# Fitting a helical minibinder to the strand edge of a DUF1203 protein

An exposed β-strand poses two chemical problems at once. Its backbone needs hydrogen-bond partners in the proper geometry, while its side chains need neighbors of suitable shape and polarity. On the target considered here, a bacterial DUF1203 domain-containing protein, such a strand carried two isoleucines and a tyrosine amid polar and charged residues. A binder had to cover this hydrophobic patch while accommodating the polar groups around it.

Target sequence: MTYQISGLKADAFTHLYGQNERYLKQHGVMRLKVENAPGYPDRISLRDIPAGETALLINHLYQPARTPYYGSHAIYLWEHCTQQGIYINALPPVMTHRLLSLRGFDVQDLLIQADVCEGKAADEMITHFFSHPTVRYIQVHNARQGCYSCRVDRCE

Starting binder sequence: GKYFTLEELFKLLQRMGKEFPAFRKVAKKYMKKNGGDATELIKLIFKAAKKNPEARKAFLKAIKQ

Predicted starting complex, target first:
Amino acid sequence: MTYQISGLKADAFTHLYGQNERYLKQHGVMRLKVENAPGYPDRISLRDIPAGETALLINHLYQPARTPYYGSHAIYLWEHCTQQGIYINALPPVMTHRLLSLRGFDVQDLLIQADVCEGKAADEMITHFFSHPTVRYIQVHNARQGCYSCRVDRCE
Amino acid sequence: GKYFTLEELFKLLQRMGKEFPAFRKVAKKYMKKNGGDATELIKLIFKAAKKNPEARKAFLKAIKQ
Repeated sequence: MTYQISGLKADAFTHLYGQNERYLKQHGVMRLKVENAPGYPDRISLRDIPAGETALLINHLYQPARTPYYGSHAIYLWEHCTQQGIYINALPPVMTHRLLSLRGFDVQDLLIQADVCEGKAADEMITHFFSHPTVRYIQVHNARQGCYSCRVDRCE
Repeated sequence: GKYFTLEELFKLLQRMGKEFPAFRKVAKKYMKKNGGDATELIKLIFKAAKKNPEARKAFLKAIKQ
């Protein structure tokens, strides 16, 4: 079976790029300098932001469906990143060295399967989730902090 | 599996469209939709590939490492 992992579209965030601190504060956004890598996973490219680069910390509505699973969380973005990451039957770098919480949703956006795995085991877990035909998509969170990481979709 | 930028994936699709008309149609449909979303592009590719097993096999080979 074939799956894809996609980062967020940059165009939803480009209005925050290069803005002064007053503007960012008005939007509930924090800017910070990345001192060490890894540690600041970008949700657009799905790569860890390199040391010396700038990150934006924002609240992102990762599950907008009107169900009890409606949810948002703080996420990092690599400031000025425009390159949406696309991974086909491959794990993005931000996943492979982290403990993950996988959350499988059906067509009604209801949570019907969940599990935790080491990042390097995520390929097998994703394949397992999608062996259940009612699992429509997976949302991946970092298990320790609980923050949204990325979305996994079936290609077939 | 393979990592792509959206631009790289679209260029691959255009190259394969020279041999497989179904992929040429996908490229046109994607551009008509303002070309914004990797998830949408990949869904269109696999939808077209369902109807053409040789195109599907060629695409999967091209993205495999």

All structures and outcomes described here were predicted by computer, and none was tested experimentally.

In the starting design, the binder's N-terminal loop lay along the strand, with K2 and F4 forming backbone hydrogen bonds to target I88 and I86, respectively. From binder helix 3, A38 rested against target I86, I42 reached target Q4, I88 and C155, and F46 met both ends of the target chain at T2, C155 and E156. In helix 4, binder R56 formed a salt bridge with target E156, and binder I63 touched target I88.

Each round applied one or more swaps to the running best, beginning with this design. Below, residues belong to the binder unless marked as the target's.

## The N-terminal loop and the start of helix 3

Round 1 combined K2P, K47R and R56K, and the predicted effect was neutral. Proline kept the backbone hydrogen bond to target I88 and added contact with target A90. Lysine at 56 preserved the positive charge and the salt bridge to target E156, while position 47 in helix 3 had no lasting target contact with either side chain. Elsewhere, L6 lost contact with target I86. The starting design remained the running best.

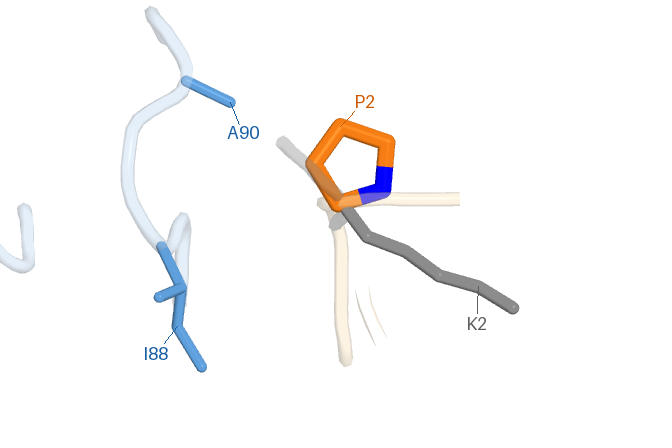
The K2P swap beside target I88 and A90, with the old side chain in gray, the new one in orange and target residues in blue. Here and below, any dashes link polar atoms that lie close in one sampled model; the text goes by what most predictions agree on, which may be fewer bonds.

In round 2, T39Q left predicted affinity about the same. Threonine at this helix 3 position had hydrogen-bonded to target S6, whereas the longer glutamine reached target D153. One polar contact apparently substituted for another, and the swap was not kept.

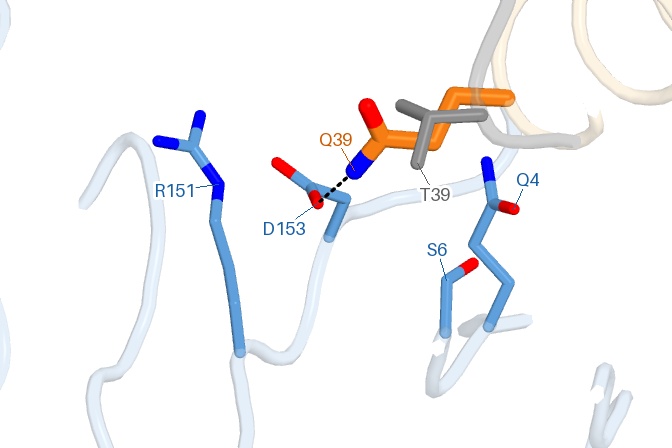
The T39Q swap with target Q4, S6, R151 and D153.

G1S, in round 3, was predicted to be harmless but brought no gain. Glycine had only grazed target I88, N89 and A90, and serine found no regular partner. K2 gained contact with target A90 and T39 a hydrogen bond to target Q84, but K2 lost its backbone bond, and L6 and I42 each lost some packing. The running best was unchanged.

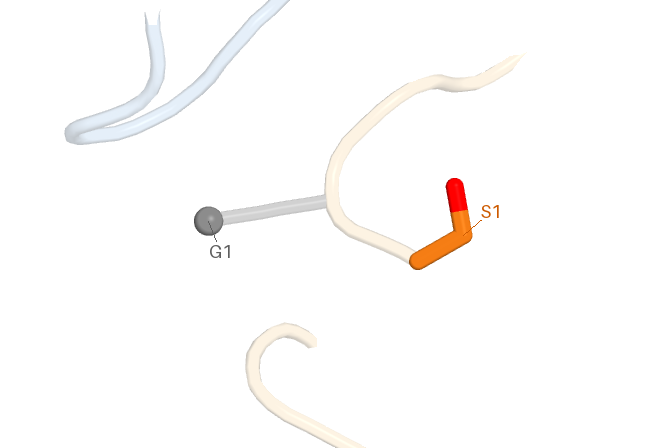
The G1S swap, with the old binder laid onto the new pose and no target residue near enough to draw.

Round 4 introduced K2P, K29E and I42V, which together were predicted to boost binding. Proline again added contact with target A90 while retaining the bond to target I88. Valine, one carbon smaller than isoleucine, stayed against target Q4 and I88 but no longer reached target C155. Meanwhile, T39 gained a backbone hydrogen bond to target Q4, and F46 gained contact with target I88. Position 29 in helix 2 remained outside the interface.

The smaller valine may have let helix 3 settle differently, although no swap was isolated and none could claim the credit. All three were carried forward.

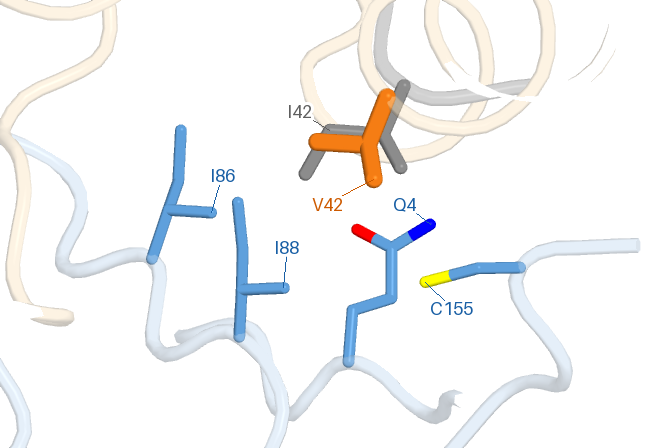
The I42V swap with target Q4, I86, I88 and C155.

The swap in round 5, Y3Q, had a negative predicted effect. Tyrosine had lain against target Y87. Glutamine still touched that residue and even added a hydrogen bond to it, which suggested that a flexible amide, competing with water for its partner, was a poor replacement for a broad aromatic surface. Y3 was retained.

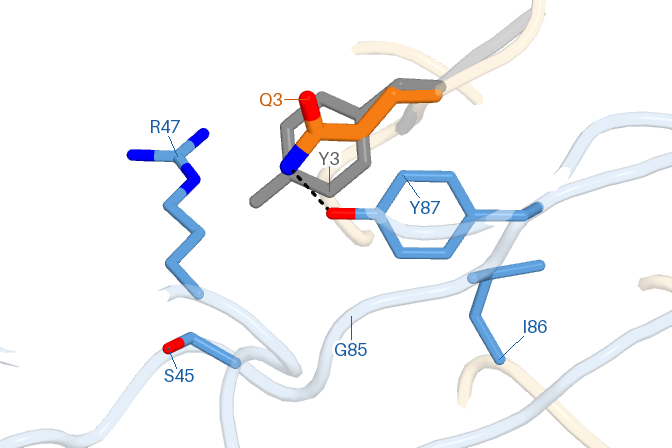
The Y3Q swap with target S45, R47, G85, I86 and Y87.

Round 6 paired F10M with T39A, and predicted affinity was much higher. Alanine gave up threonine's packing against target Q4 but preserved the backbone hydrogen bond to it. Neither phenylalanine nor methionine at position 10, in helix 1, made sustained contact with the target. Elsewhere, D37 gained a hydrogen bond to target Q84, K43 approached the similarly charged target R151, and F46 left target I88.

These mixed changes did not explain so large a gain. Methionine might have adjusted the binder's internal packing, or alanine, which favors helices more than threonine does, might have steadied helix 3. Both swaps entered the running best.

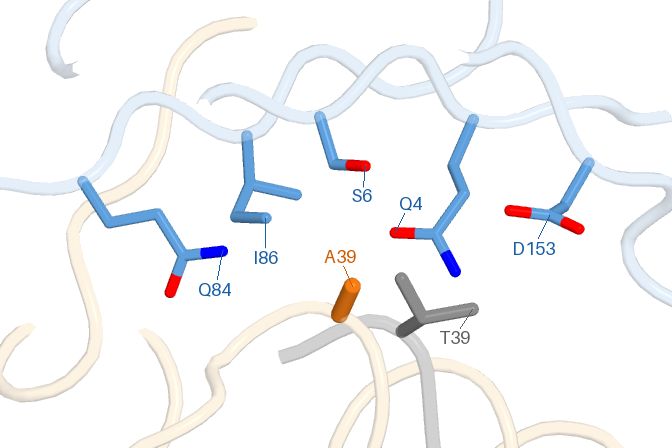
The T39A swap with target Q4, S6, Q84, I86 and D153.

A38G was expected neither to help nor to hurt in round 7. Removing the methyl group ended this residue's contact with target I86, while its backbone bond to target Q84 survived. L9 also left target I86, and F59 gained contact with target I88. The methyl group seemed dispensable, but with nothing gained, A38 stayed.

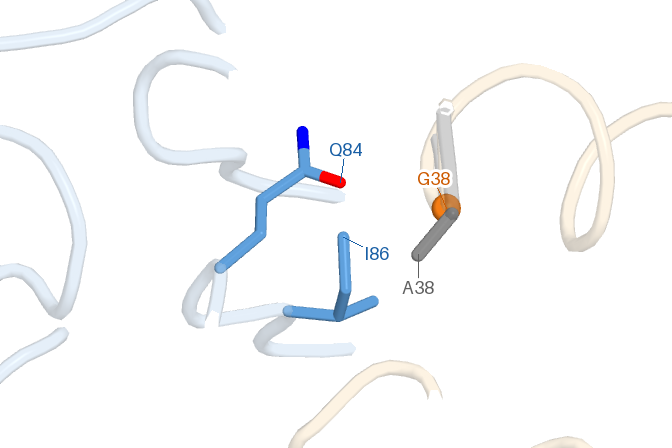
The A38G swap beside target Q84 and I86.

## Helix 3 and the ends of the target chain

Round 8 tried A39L with F46W, a pair predicted to diminish binding sharply. In the running best, A39 sat close enough to target Q4 for a backbone hydrogen bond, and F46 fitted against target T2 and C155. The variant could not be placed reliably on the target, so its contacts were unknown. Both swaps added bulk, making crowding at either site plausible. Neither was kept.

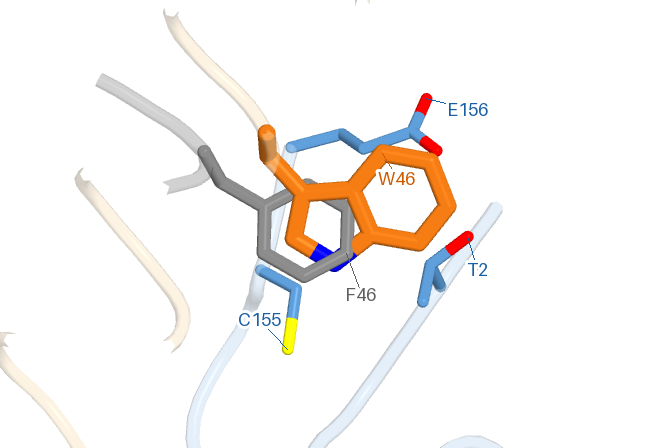
The F46W swap with target T2, C155 and E156.

For F4N, E40D and F46M in round 9, the predicted effect was strongly negative. E40 had made no regular target contact, but the two phenylalanines had covered separate patches, F4 at target I88 and F46 at target T2 and C155. No dependable binding arrangement emerged. Losing the rings was a likely cause, though the three swaps could not be separated here, and all were discarded.

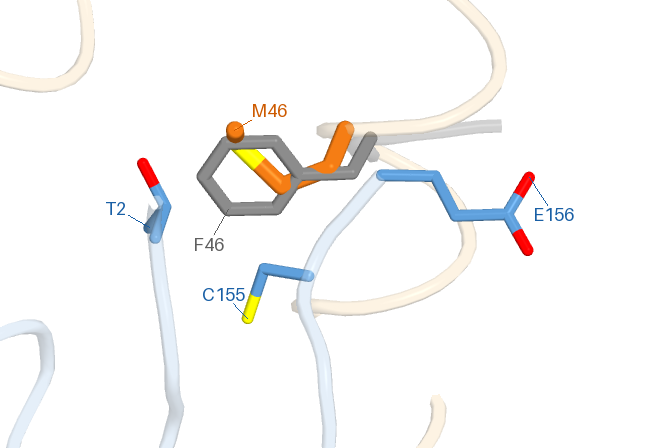
The F46M swap with target T2, C155 and E156.

Round 10 made F46N alone, and predicted affinity was far lower. A short polar amide replaced the ring that had rested on target T2 and C155, and the binder's position became uncertain. Because nothing else had changed, the loss belonged to position 46, which apparently needed a substantial nonpolar surface. The running best kept F46.

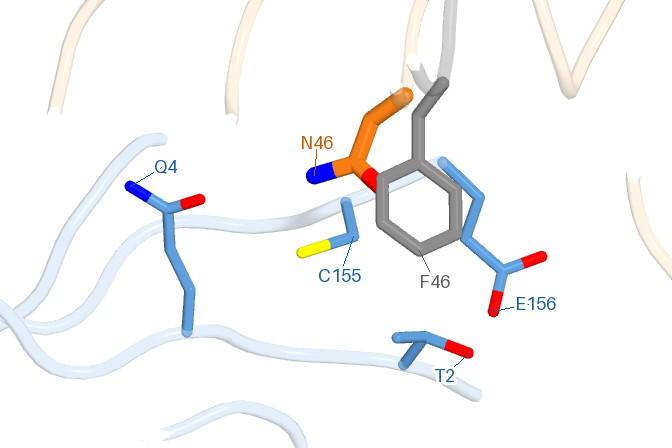
The F46N swap with target T2, Q4, C155 and E156.

The combination of L9F, A38T and F46I in round 11 was expected to hurt greatly. L9 and A38 had both touched target I86, and each became larger, while the flat ring at target T2 and C155 gave way to a branched aliphatic group. Without a trustworthy model of the complex, crowding near the strand could not be distinguished from loss of the ring. The variant was set aside.

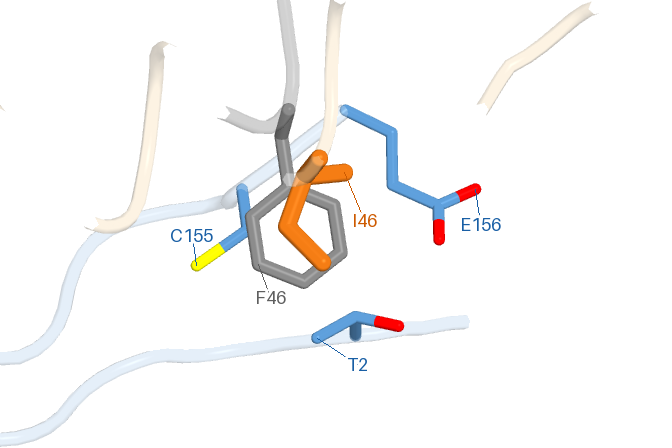
The F46I swap with target T2, C155 and E156.

## The binder's loops and its last two helices

Round 12 tested D37G, which was predicted to be harmful. In the loop before helix 3, aspartate had lain against target K9 and hydrogen-bonded to target Q84, whereas glycine only brushed them. P2 also lost its backbone bond to target I88, and L9 its contact with target I86. New contacts made by A39, F46 and R56 evidently did not compensate. Aspartate probably suited this polar spot and restrained the loop better than glycine, and it was retained.

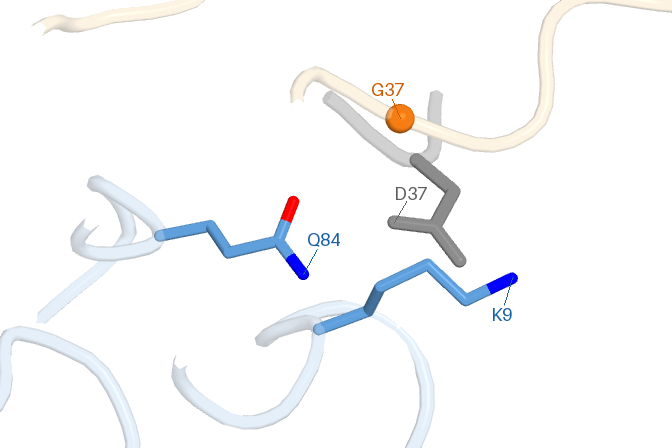
The D37G swap beside target K9 and Q84.

With Y3F in round 13, predicted affinity was essentially unchanged. Phenylalanine kept the contacts with target G85 and Y87 but lost the one with target R47, and L9 slipped away from target I86. Read alongside Y3Q, this suggested that the ring mattered at position 3 and the hydroxyl added little. The running best still carried tyrosine.

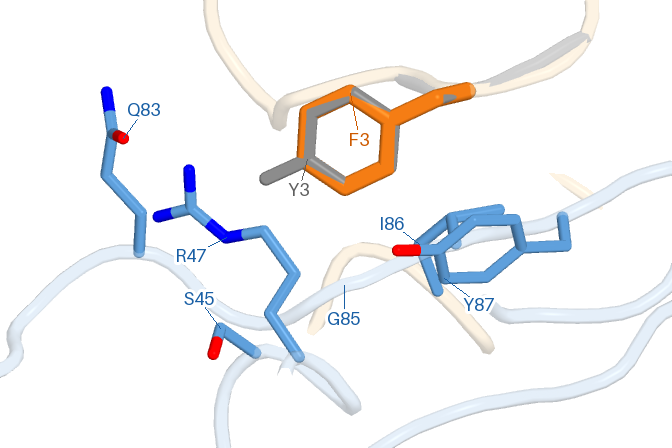
The Y3F swap with target S45, R47, Q83, G85, I86 and Y87.

In round 14, F46M by itself was predicted to diminish binding severely. Methionine touched target T2 and C155 just as phenylalanine had, and the only contact lost was between L9 and target I86, so the contacts alone did not explain the size of the drop. A rigid, flat ring may have filled this site, or supported the binder's fold, in a way that a flexible chain could not. Hydrophobic character alone appeared insufficient, and F46 stayed.

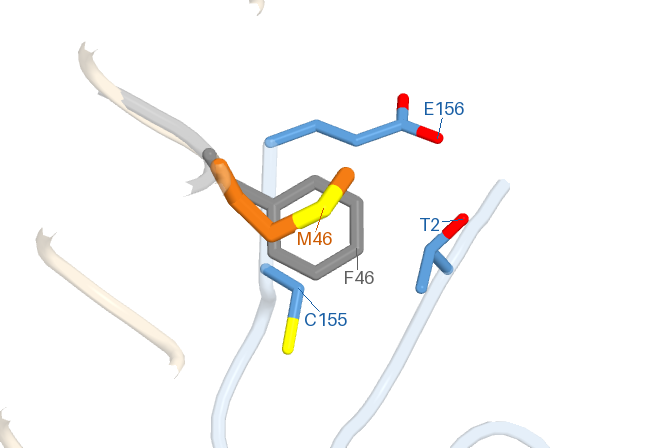
The F46M swap beside target T2, C155 and E156.

Round 15 brought I63T, and the predicted effect was positive. Isoleucine in helix 4 had rested against target I88. Threonine scarcely reached it, and F59, about one helical turn earlier, now made contact there. The smaller, more polar residue may have made room for that ring while tolerating solvent better. However, the same F59 contact had appeared without benefit in round 7, so it was at most a partial explanation. I63T joined the running best.

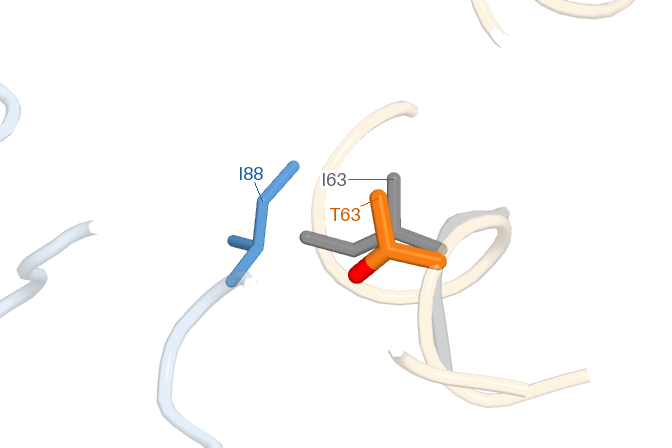
The I63T swap beside target I88.

## The strand edge and the loop before helix 3

F4Q and L13A, made together in round 16, were predicted to be very harmful. Glutamine preserved the backbone hydrogen bond to target I86 but lost the ring's contact with target I88. P2 lost its backbone bond to target I88, and R56 its bond to the backbone of target C155, although Y3 and F46 gained contacts. Position 13 in helix 1 lay outside the interface before and after, so any effect of L13A probably acted through the binder's fold. Neither swap was adopted.

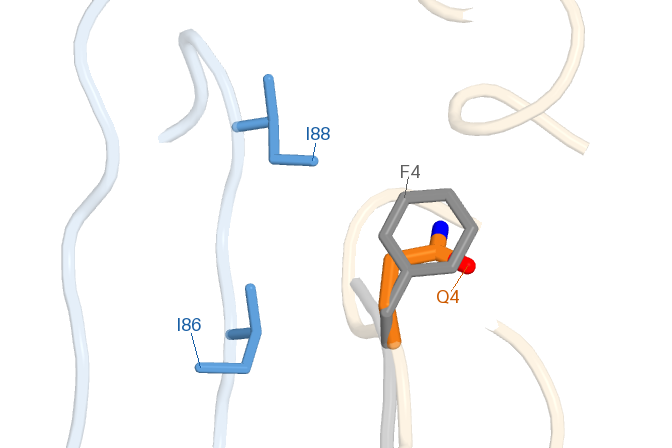
The F4Q swap beside target I86 and I88.

Round 17 combined A22V with G36L and gave much lower predicted affinity. A22 in helix 2 had no persistent target contact, and G36 had only skimmed target K9, D11 and Q84. The variant had no reliable placement, leaving the contacts uninformative. Glycine permits turns that leucine disfavors, and either larger side chain might have caused crowding, but these remained conjectures. The running best stood.

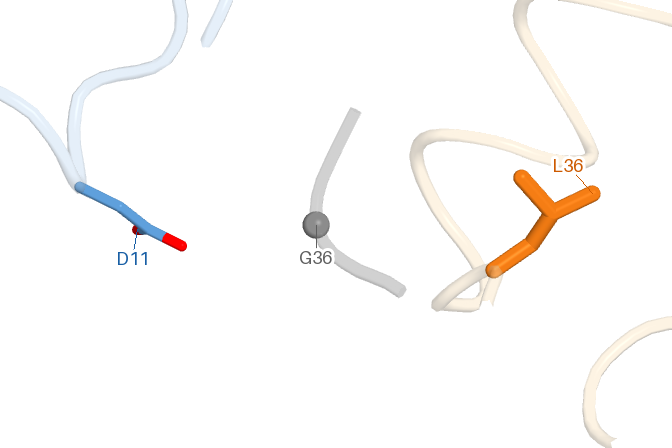
The G36L swap near target D11, with the variant laid onto the earlier design's pose.

In round 18, F4Q, L6E and G36L had a large negative predicted effect. The set removed the ring covering target I88, placed a charge at a helix 1 position that no longer contacted the target regularly, and again replaced the loop glycine. No convincing complex resulted. Any of the three could have contributed, and none was carried forward.

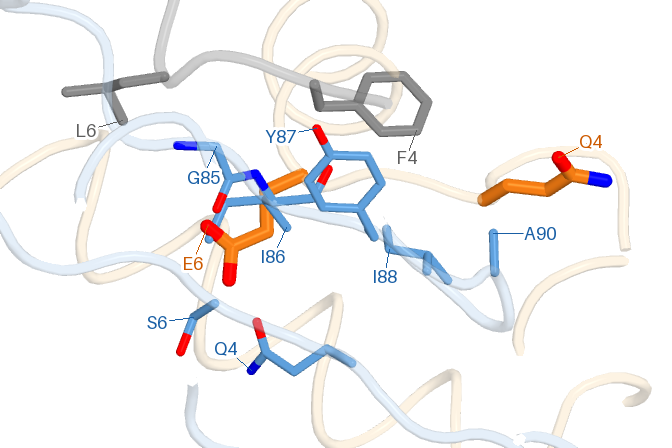
The F4Q and L6E swaps with target Q4, S6, G85, I86, Y87, I88 and A90, with the variant laid onto the earlier design's pose.

Round 19 examined F4Q alone, which was expected to hurt substantially. Phenylalanine had combined a backbone bond to target I86 with side-chain packing on target I88, and with glutamine the binder could not be positioned with confidence. This swap was therefore sufficient for a large predicted loss, though that did not clear its companions in earlier rounds. Since glutamine has the same backbone groups, the ring probably served to hold the loop against the strand. F4 was retained.

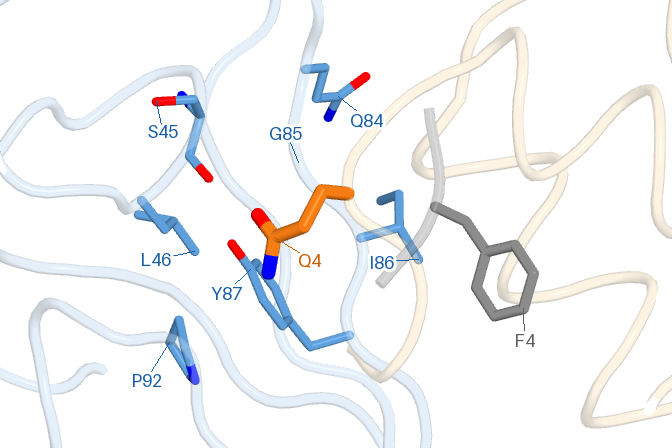
The F4Q swap with target S45, L46, Q84, G85, I86, Y87 and P92, with the variant laid onto the earlier design's pose.

## The interface as a whole

The best design overall came from round 15 and carried K2P, F10M, K29E, T39A, I42V and I63T. Its predicted affinity was far higher than that of the starting design, and its interface was modelled with confidence.

Final binder sequence: GPYFTLEELMKLLQRMGKEFPAFRKVAKEYMKKNGGDAAELVKLIFKAAKKNPEARKAFLKATKQ

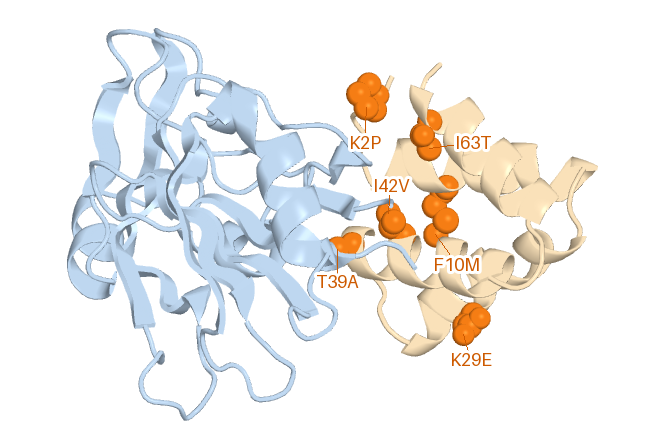
The whole final complex, with the target in pale blue, the binder in pale orange and the side chains that differ from the start as orange spheres.

The predictions favored a binder that paired its backbone with target I86 and I88 and presented two phenylalanines, F4 against target I88 and F46 against target T2 and C155. They also favored an aromatic ring at position 3, either tyrosine or phenylalanine, beside target Y87, and aspartate over glycine at position 37, beside target K9 and Q84. In the final model, a salt bridge from K43 to target D153 and hydrogen bonds from R56 to the backbone of target C155 and E156 added polar contacts, though their separate value was not tested.

Around these anchors, the favored side chains were modest in size: alanine at 39 facing target Q4, valine at 42 against target Q4 and I88, and threonine at 63 at the fringe of target I88. Of these, only the benefit of threonine was isolated.

The clearest changes to avoid were glutamine at 3 or 4, glycine at 37, and asparagine or methionine at 46. Every other variant lacking F4 or F46, and both carrying G36L, also had much lower predicted affinity, although accompanying swaps obscured the cause. Overall, the predictions favored keeping the aromatic rings and the backbone pairing intact while adjusting the residues around them.